The target was molybdenum cofactor guanylyltransferase from Alcanivoracaceae.

Target sequence: MSHYTLIILAGGAGRRMGGADKGLLPWHGQPVVQHLLQRFNDASQHLLVVNRHLAEYRALAAPFGAQVLQDQSEALLGPLAGLQAALSAARCAQCVLLPCDMPRLPATLPRQLCAARLDTADIAVLHDGQRLQPLCMALDSGYWQQNLDSWLNDRDRSVHGWLRDKPIRPVQCNEAARDAFANLNYPDEWTSG

Starting minibinder sequence: MITFEEYKKKMEEIQKKYPDDPEKAEKALEELAKKYGGDEEGRRLLVIMFGVYLIERRYRKAGIKLPEEMQKPFEKIRRKAERYLEERRRRR

The two are predicted to dock like this:
Amino acid sequence: MSHYTLIILAGGAGRRMGGADKGLLPWHGQPVVQHLLQRFNDASQHLLVVNRHLAEYRALAAPFGAQVLQDQSEALLGPLAGLQAALSAARCAQCVLLPCDMPRLPATLPRQLCAARLDTADIAVLHDGQRLQPLCMALDSGYWQQNLDSWLNDRDRSVHGWLRDKPIRPVQCNEAARDAFANLNYPDEWTSG
Amino acid sequence: MITFEEYKKKMEEIQKKYPDDPEKAEKALEELAKKYGGDEEGRRLLVIMFGVYLIERRYRKAGIKLPEEMQKPFEKIRRKAERYLEERRRRR
Repeated sequence: MSHYTLIILAGGAGRRMGGADKGLLPWHGQPVVQHLLQRFNDASQHLLVVNRHLAEYRALAAPFGAQVLQDQSEALLGPLAGLQAALSAARCAQCVLLPCDMPRLPATLPRQLCAARLDTADIAVLHDGQRLQPLCMALDSGYWQQNLDSWLNDRDRSVHGWLRDKPIRPVQCNEAARDAFANLNYPDEWTSG
Repeated sequence: MITFEEYKKKMEEIQKKYPDDPEKAEKALEELAKKYGGDEEGRRLLVIMFGVYLIERRYRKAGIKLPEEMQKPFEKIRRKAERYLEERRRRR
């Protein structure tokens, strides 16, 4: 099996509101990010990209040997800045990016994304049956690091904007769970504390 | 330098001082860990221990029981921090 670096974008989604941190929301009695680390523990490296609550994320990460990267620019510049920081820390050529708020993603998804890449430049992106999910992707760290660095200096910071002219391989996951790709929908009051 | 019980008491004092400001609490803990940690790994362990305490407090406040899958790794972290501080005191 090929090795991959798992990158989870955890923590506040670049908003100034402050209290919302989806990675720490309890889902079935555990923080969401813990479920993802347990489910995808076959990755060769785990990177959690966060901007707040570092001590809590480090405590959750420690049993899995996961590395916590603090990236203040994600709060200001969006998820591509978080990806940029993670690609710099990645040990594997293959990287899989996942958001922290899809706790039902199938365990097979990272390897399906990696397998869909035919060339080094390919970016595999999850298609949920209705639309692309751009924060669920596989890409080569070395190939894309400089391109992403350049993009973030000069361009809009949207993921869709960056991906628009890239070689995208859409991936439909064959697992039949109806809500496999649903985002978490908890009220915000638990995360304000 | 400091016993584990003394370090634990100082963590509790930081939380009482900043009950609704986790960023200030984390900054104060980083200073505490700098004071009593002898190397970078030791300081990181002491900060991780504070993270364990914060998560446990969240669950207590919410009335949610911490599952065994979290309790066991958190207990290992506590014991590792205790051994670190004890060894540091003995070698000092």

All structures and effects on binding were computed, not measured.

The first mutant had glutamine in place of binder Arg58 and was predicted to bind far more weakly than the starting design. From helix 3, the arginine had formed a salt bridge with target Glu56 and rested against target Trp190. The mutant could not be placed reliably on the target, possibly because neutral glutamine cannot supply that charge pairing.

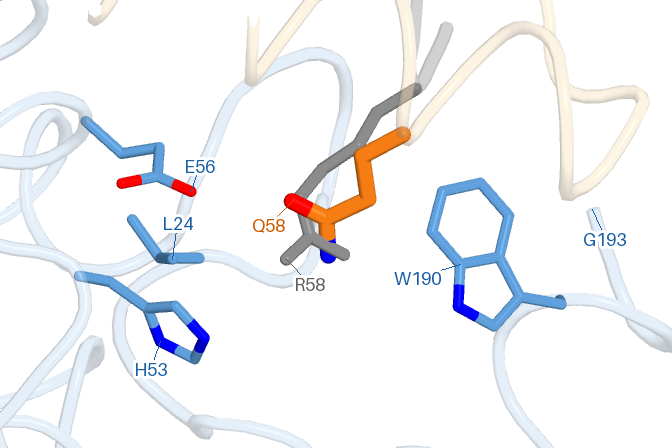
Glutamine (orange, new) in place of binder Arg58 (gray, old), with target His53, Glu56 and Trp190 (blue). In every panel, a dashed line is a polar contact in that particular model; some don't hold up in repeat predictions, and the text doesn't count them.

Tyrosine in place of binder Leu54, also in helix 3, gave a large predicted loss. Leucine had lain against target Glu56, and no dependable binding mode emerged for the mutant. The larger, rigid ring may not have fitted there.

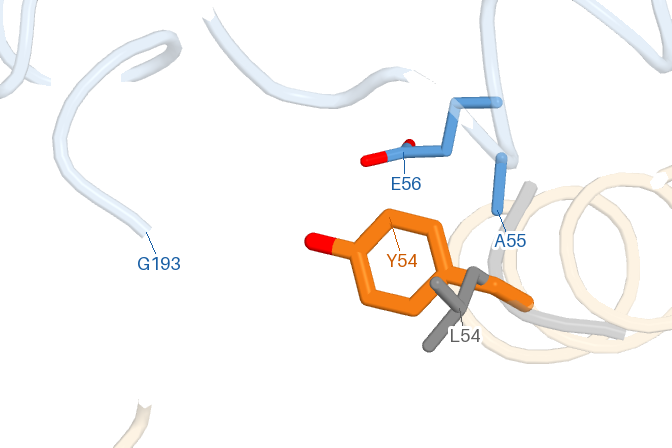
Tyrosine in place of binder Leu54, overlaid on the earlier pose, with target Ala55 and Glu56.

Tryptophan in place of binder Ile48 was computed to be highly unfavorable. This helix 3 isoleucine had nestled against target Arg58, Ala59 and Ala62. The mutant's placement was uncertain, but a bulky indole plausibly prevented a close approach to the two small alanines.

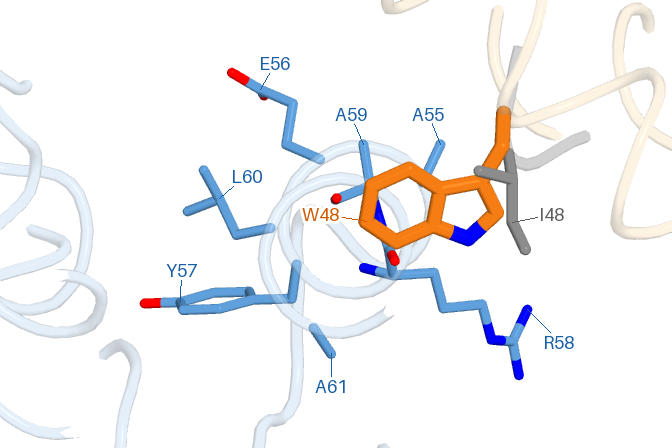
Tryptophan in place of binder Ile48, overlaid on the earlier pose, with target Ala55, Arg58 and Ala59.

With aspartate in place of binder Glu26, in helix 2, predicted affinity was higher. Glutamate had only grazed target His53 and Leu54, whereas aspartate sat against both and hydrogen-bonded to their backbone. The shorter side chain probably held its carboxylate at a better distance. Elsewhere, binder Pro22 met target Arg52 and His53, and binder Glu30 formed a salt bridge with target Arg58, although binder Phe74 left target Ala59. This mutant became the best design so far.

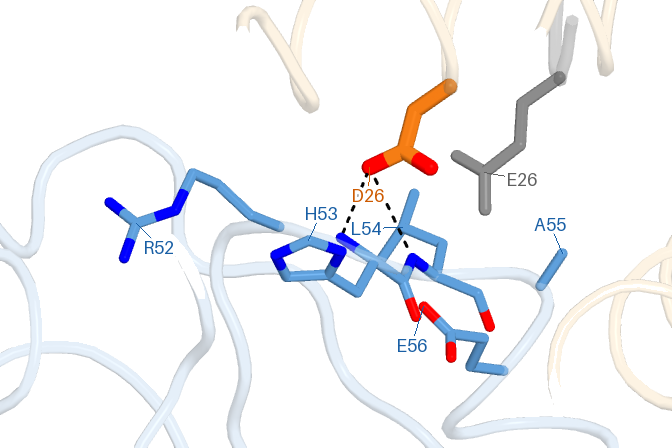
Aspartate in place of binder Glu26, with target His53 and Leu54.

Added to that design, serine in place of binder Glu69 brought a predicted gain. The helix 4 glutamate had scarcely reached target Gln38, while serine hydrogen-bonded to target Gln30 and Gln34, and binder Phe74 returned to target Ala59. A small hydroxyl seemed to suit these neutral amides better than a long, charged side chain. Ser69 was carried forward with Asp26.

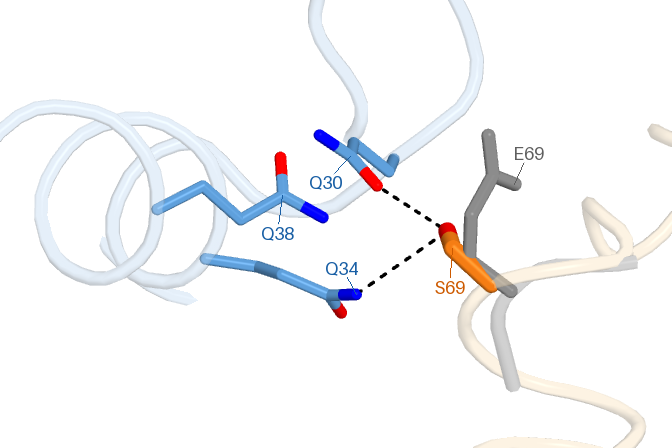
Serine in place of binder Glu69, with target Gln30, Gln34 and Gln38.

Asparagine in place of binder Glu23, in helix 2, was expected to reduce affinity sharply relative to the best design so far. Glutamate had brushed target Asn51 and Gln72. Asparagine hydrogen-bonded to the backbone of target Asn51 and leaned on target Arg52, so the contacts did not explain the loss. Removing a negative charge near that arginine may have mattered.

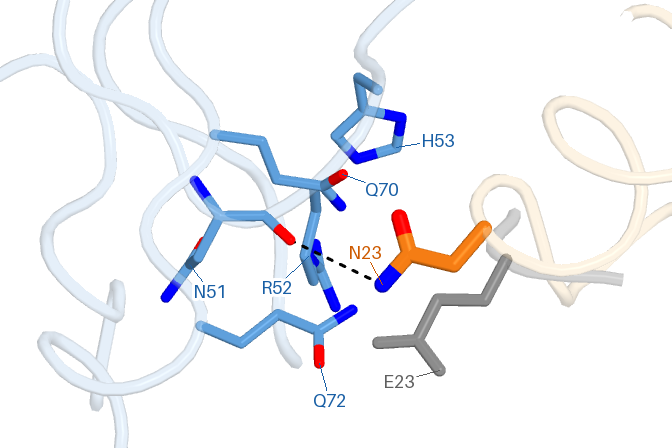
Asparagine in place of binder Glu23, with target Asn51, Arg52 and Gln72.

Methionine in place of binder Gly51 produced a large predicted loss. The helix 3 glycine had made glancing contact with target Ala55, Glu56 and Ala59, and the mutant had no trustworthy pose. Having no side chain here probably let the two helices lie close together.

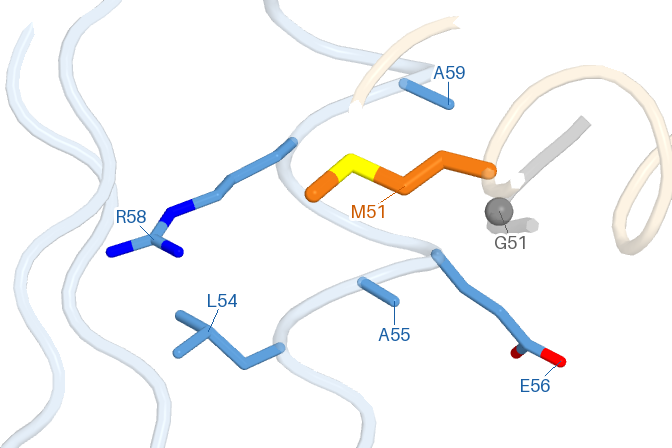
Methionine in place of binder Gly51, with target Ala55, Glu56 and Ala59.

The mutant with serine in place of binder Pro67 was predicted to bind much more weakly. Proline, in the loop before helix 4, had lightly touched target Gly29 and Gln30. The binder now docked differently, with serine hydrogen-bonding to target Glu56 through both backbone and side chain. These new polar options may have encouraged a poorer arrangement.

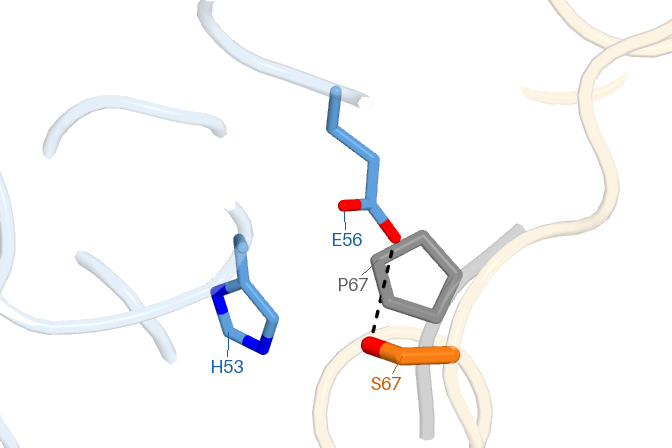
Serine in place of binder Pro67, with the earlier binder overlaid on the new pose beside target His53 and Glu56.

Tyrosine in place of binder Arg58 was computed to be strongly unfavorable. The salt bridge to target Glu56 disappeared, and the ring lay against target Gln30 and Pro31 in a different binding mode. As with glutamine, a neutral residue apparently could not anchor helix 3 there.

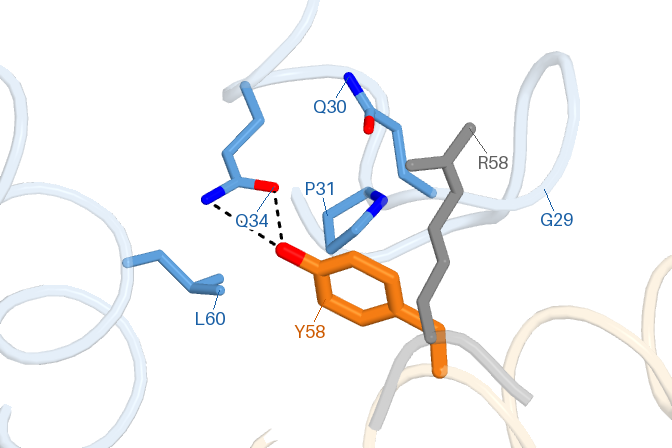
Tyrosine in place of binder Arg58, with the earlier binder overlaid on the new pose beside target Gln30 and Pro31.

With lysine in place of binder Arg58, predicted affinity was far lower. Lysine kept the salt bridge to target Glu56 but lacked arginine's packing against that residue and target Trp190. The binder shifted, and its Ala62 and Ile64 also lost touch with the tryptophan. Charge alone therefore seemed insufficient, and arginine's reach and flat guanidinium group probably counted too.

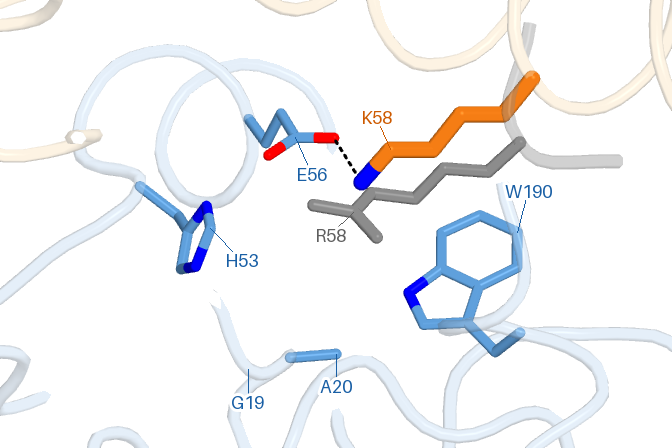
Lysine in place of binder Arg58, with target Glu56 and Trp190.

Leucine in place of binder Pro19 was expected to reduce affinity greatly. Neither residue made lasting contact with the target, so the interface offered no explanation. Proline may have helped shape the loop leading into helix 2.

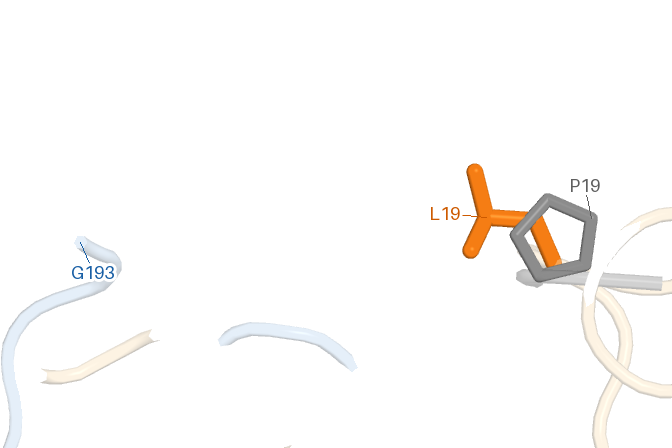
Leucine in place of binder Pro19, with target Gly193.

Tryptophan in place of binder Tyr59, in helix 3, led to a large predicted loss. Tyrosine had rested on target Trp190 in the best design so far, whereas the new side chain met target Leu24 and Leu60 with the binder docked another way. The larger ring may have reached these leucines at the expense of the wider interface.

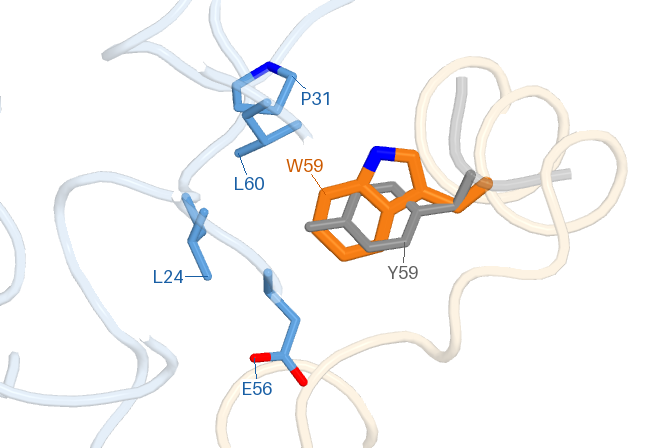
Tryptophan in place of binder Tyr59, with the earlier binder overlaid on the new pose beside target Leu24 and Leu60.

The mutant with aspartate in place of binder Arg44 was predicted to bind more tightly. The helix 3 arginine had had no stable partner on the target, but aspartate lay against target Arg58 and formed a salt bridge with it. Reversing the charge likely turned a repulsion into an attraction. Binder Tyr59 gained contact with target Gln30, while binder Arg58, Tyr59 and Ala62 all left target Trp190, suggesting that this packing was dispensable. Asp44 joined Asp26 and Ser69 in the best design so far.

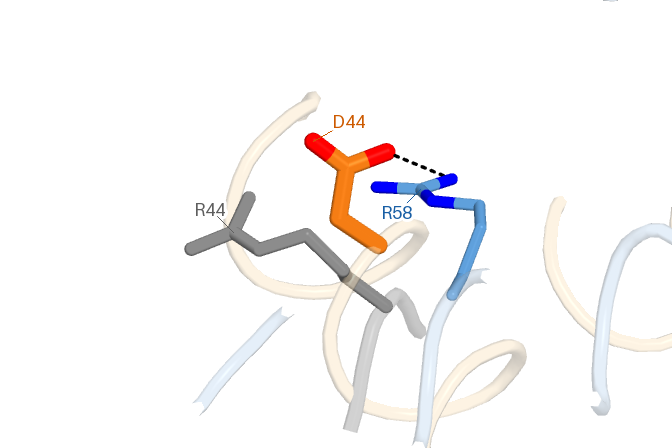
Aspartate in place of binder Arg44, with target Arg58.

Leucine in place of binder Val47, one turn along helix 3, was computed to be very unfavorable. Valine had sat against target Ala55, whereas leucine only skimmed target Ala55 and Arg58. Binder Asp44 lost its salt bridge, binder Asp26 its hydrogen bond to target Leu54, and binder Pro22 its contact with target Arg52. New contacts from binder Ile64 to target Trp190 and binder Ser69 to target Gln30 did not compensate. The longer side chain may have pried this end of the interface apart.

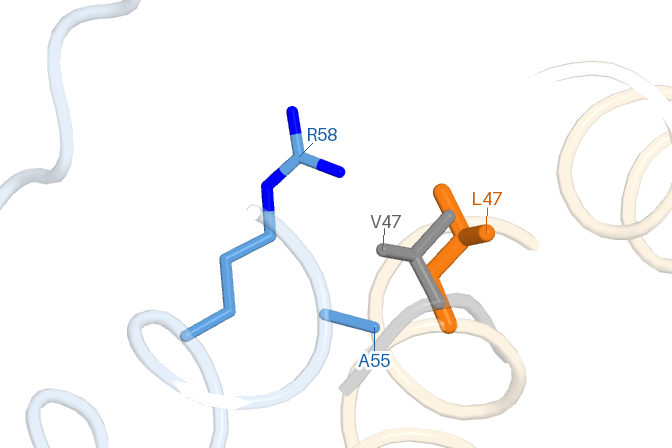
Leucine in place of binder Val47, with target Ala55 and Arg58.

Glutamate in place of binder Ile64 left predicted affinity essentially unchanged. This loop residue moved from target Pro26 and Gly29 to target Trp190. Binder Tyr59 lost its contacts with target Pro26, Gln30 and Pro31, while binder Ser69 hydrogen-bonded to target Gln30 and Gln34 and binder Met70 reached target Leu60. The changes appeared to cancel, and the mutation was not kept.

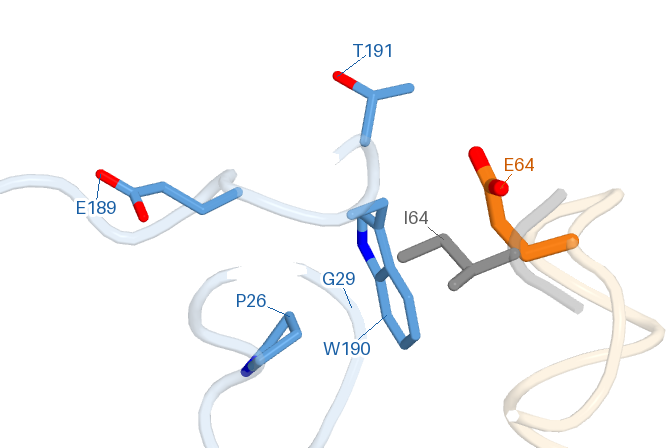
Glutamate in place of binder Ile64, with target Pro26, Gly29 and Trp190.

Alanine in place of binder Pro67 was computed to be roughly neutral. Proline had rested on target Gln30, while alanine lay against target Gly29 and made a backbone-to-backbone hydrogen bond with it. Binder Tyr59 also met that glycine, and binder Tyr59 and Ser69 gained hydrogen bonds to target Gln30. The ring thus seemed unnecessary, which pointed to the hydroxyl as the likelier trouble with serine. Pro67 was retained.

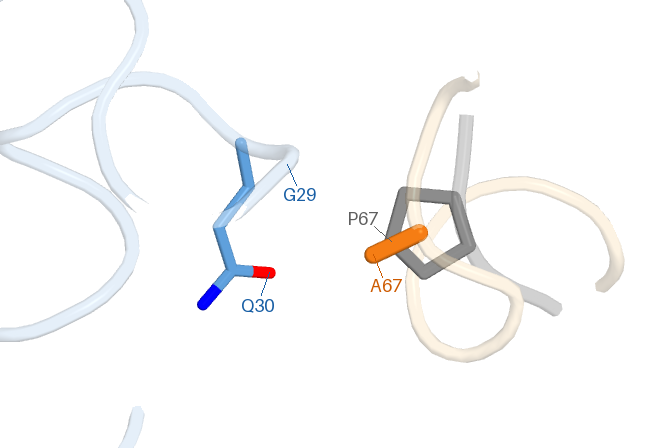
Alanine in place of binder Pro67, with target Gly29 and Gln30.

The best design overall had aspartate in place of Glu26, aspartate in place of Arg44 and serine in place of Glu69. It was predicted to bind far more tightly than the starting design, and its interface was modelled with confidence.

Final sequence: MITFEEYKKKMEEIQKKYPDDPEKADKALEELAKKYGGDEEGRDLLVIMFGVYLIERRYRKAGIKLPESMQKPFEKIRRKAERYLEERRRRR

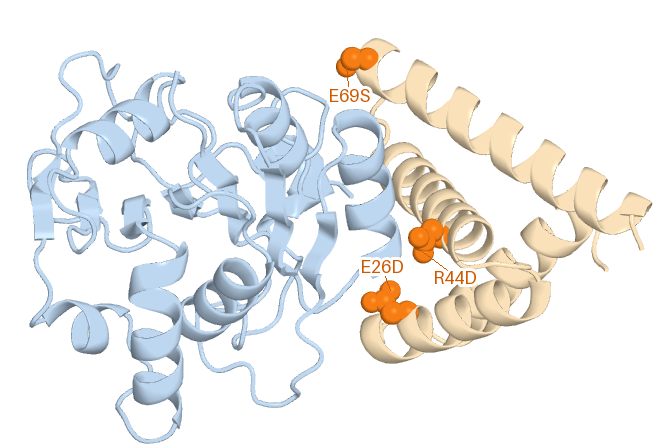
The final complex, with the target pale blue, the binder pale orange and binder Asp26, Asp44 and Ser69 as orange spheres.

The predictions favored a close fit between binder helix 3 and the target helix around Ala55 to Ala62. On the binder, this meant compact hydrophobic side chains at Val47 and Ile48, no side chain at Gly51, and aliphatic ones at Leu54 and the untested Ile55. Salt bridges flanked this patch, from binder Asp44 to target Arg58 and from binder Arg58 to target Glu56, where even lysine was a poor substitute. In helix 2, the predictions preferred a short acid at position 26, reaching the backbone of target His53 and Leu54, and glutamate over asparagine at position 23.

Binder Tyr59, Ile64, Pro67 and Met70 covered the target loop from Pro26 to Pro31, with some freedom at positions 64 and 67. Serine was favored over glutamate at binder position 69, though its hydrogen bonds did not persist in the final model. The changes to avoid in the binder, by these predictions, were extra bulk at positions 47, 48, 51, 54 and 59, replacement of Arg58, serine at 67 and leucine at 19.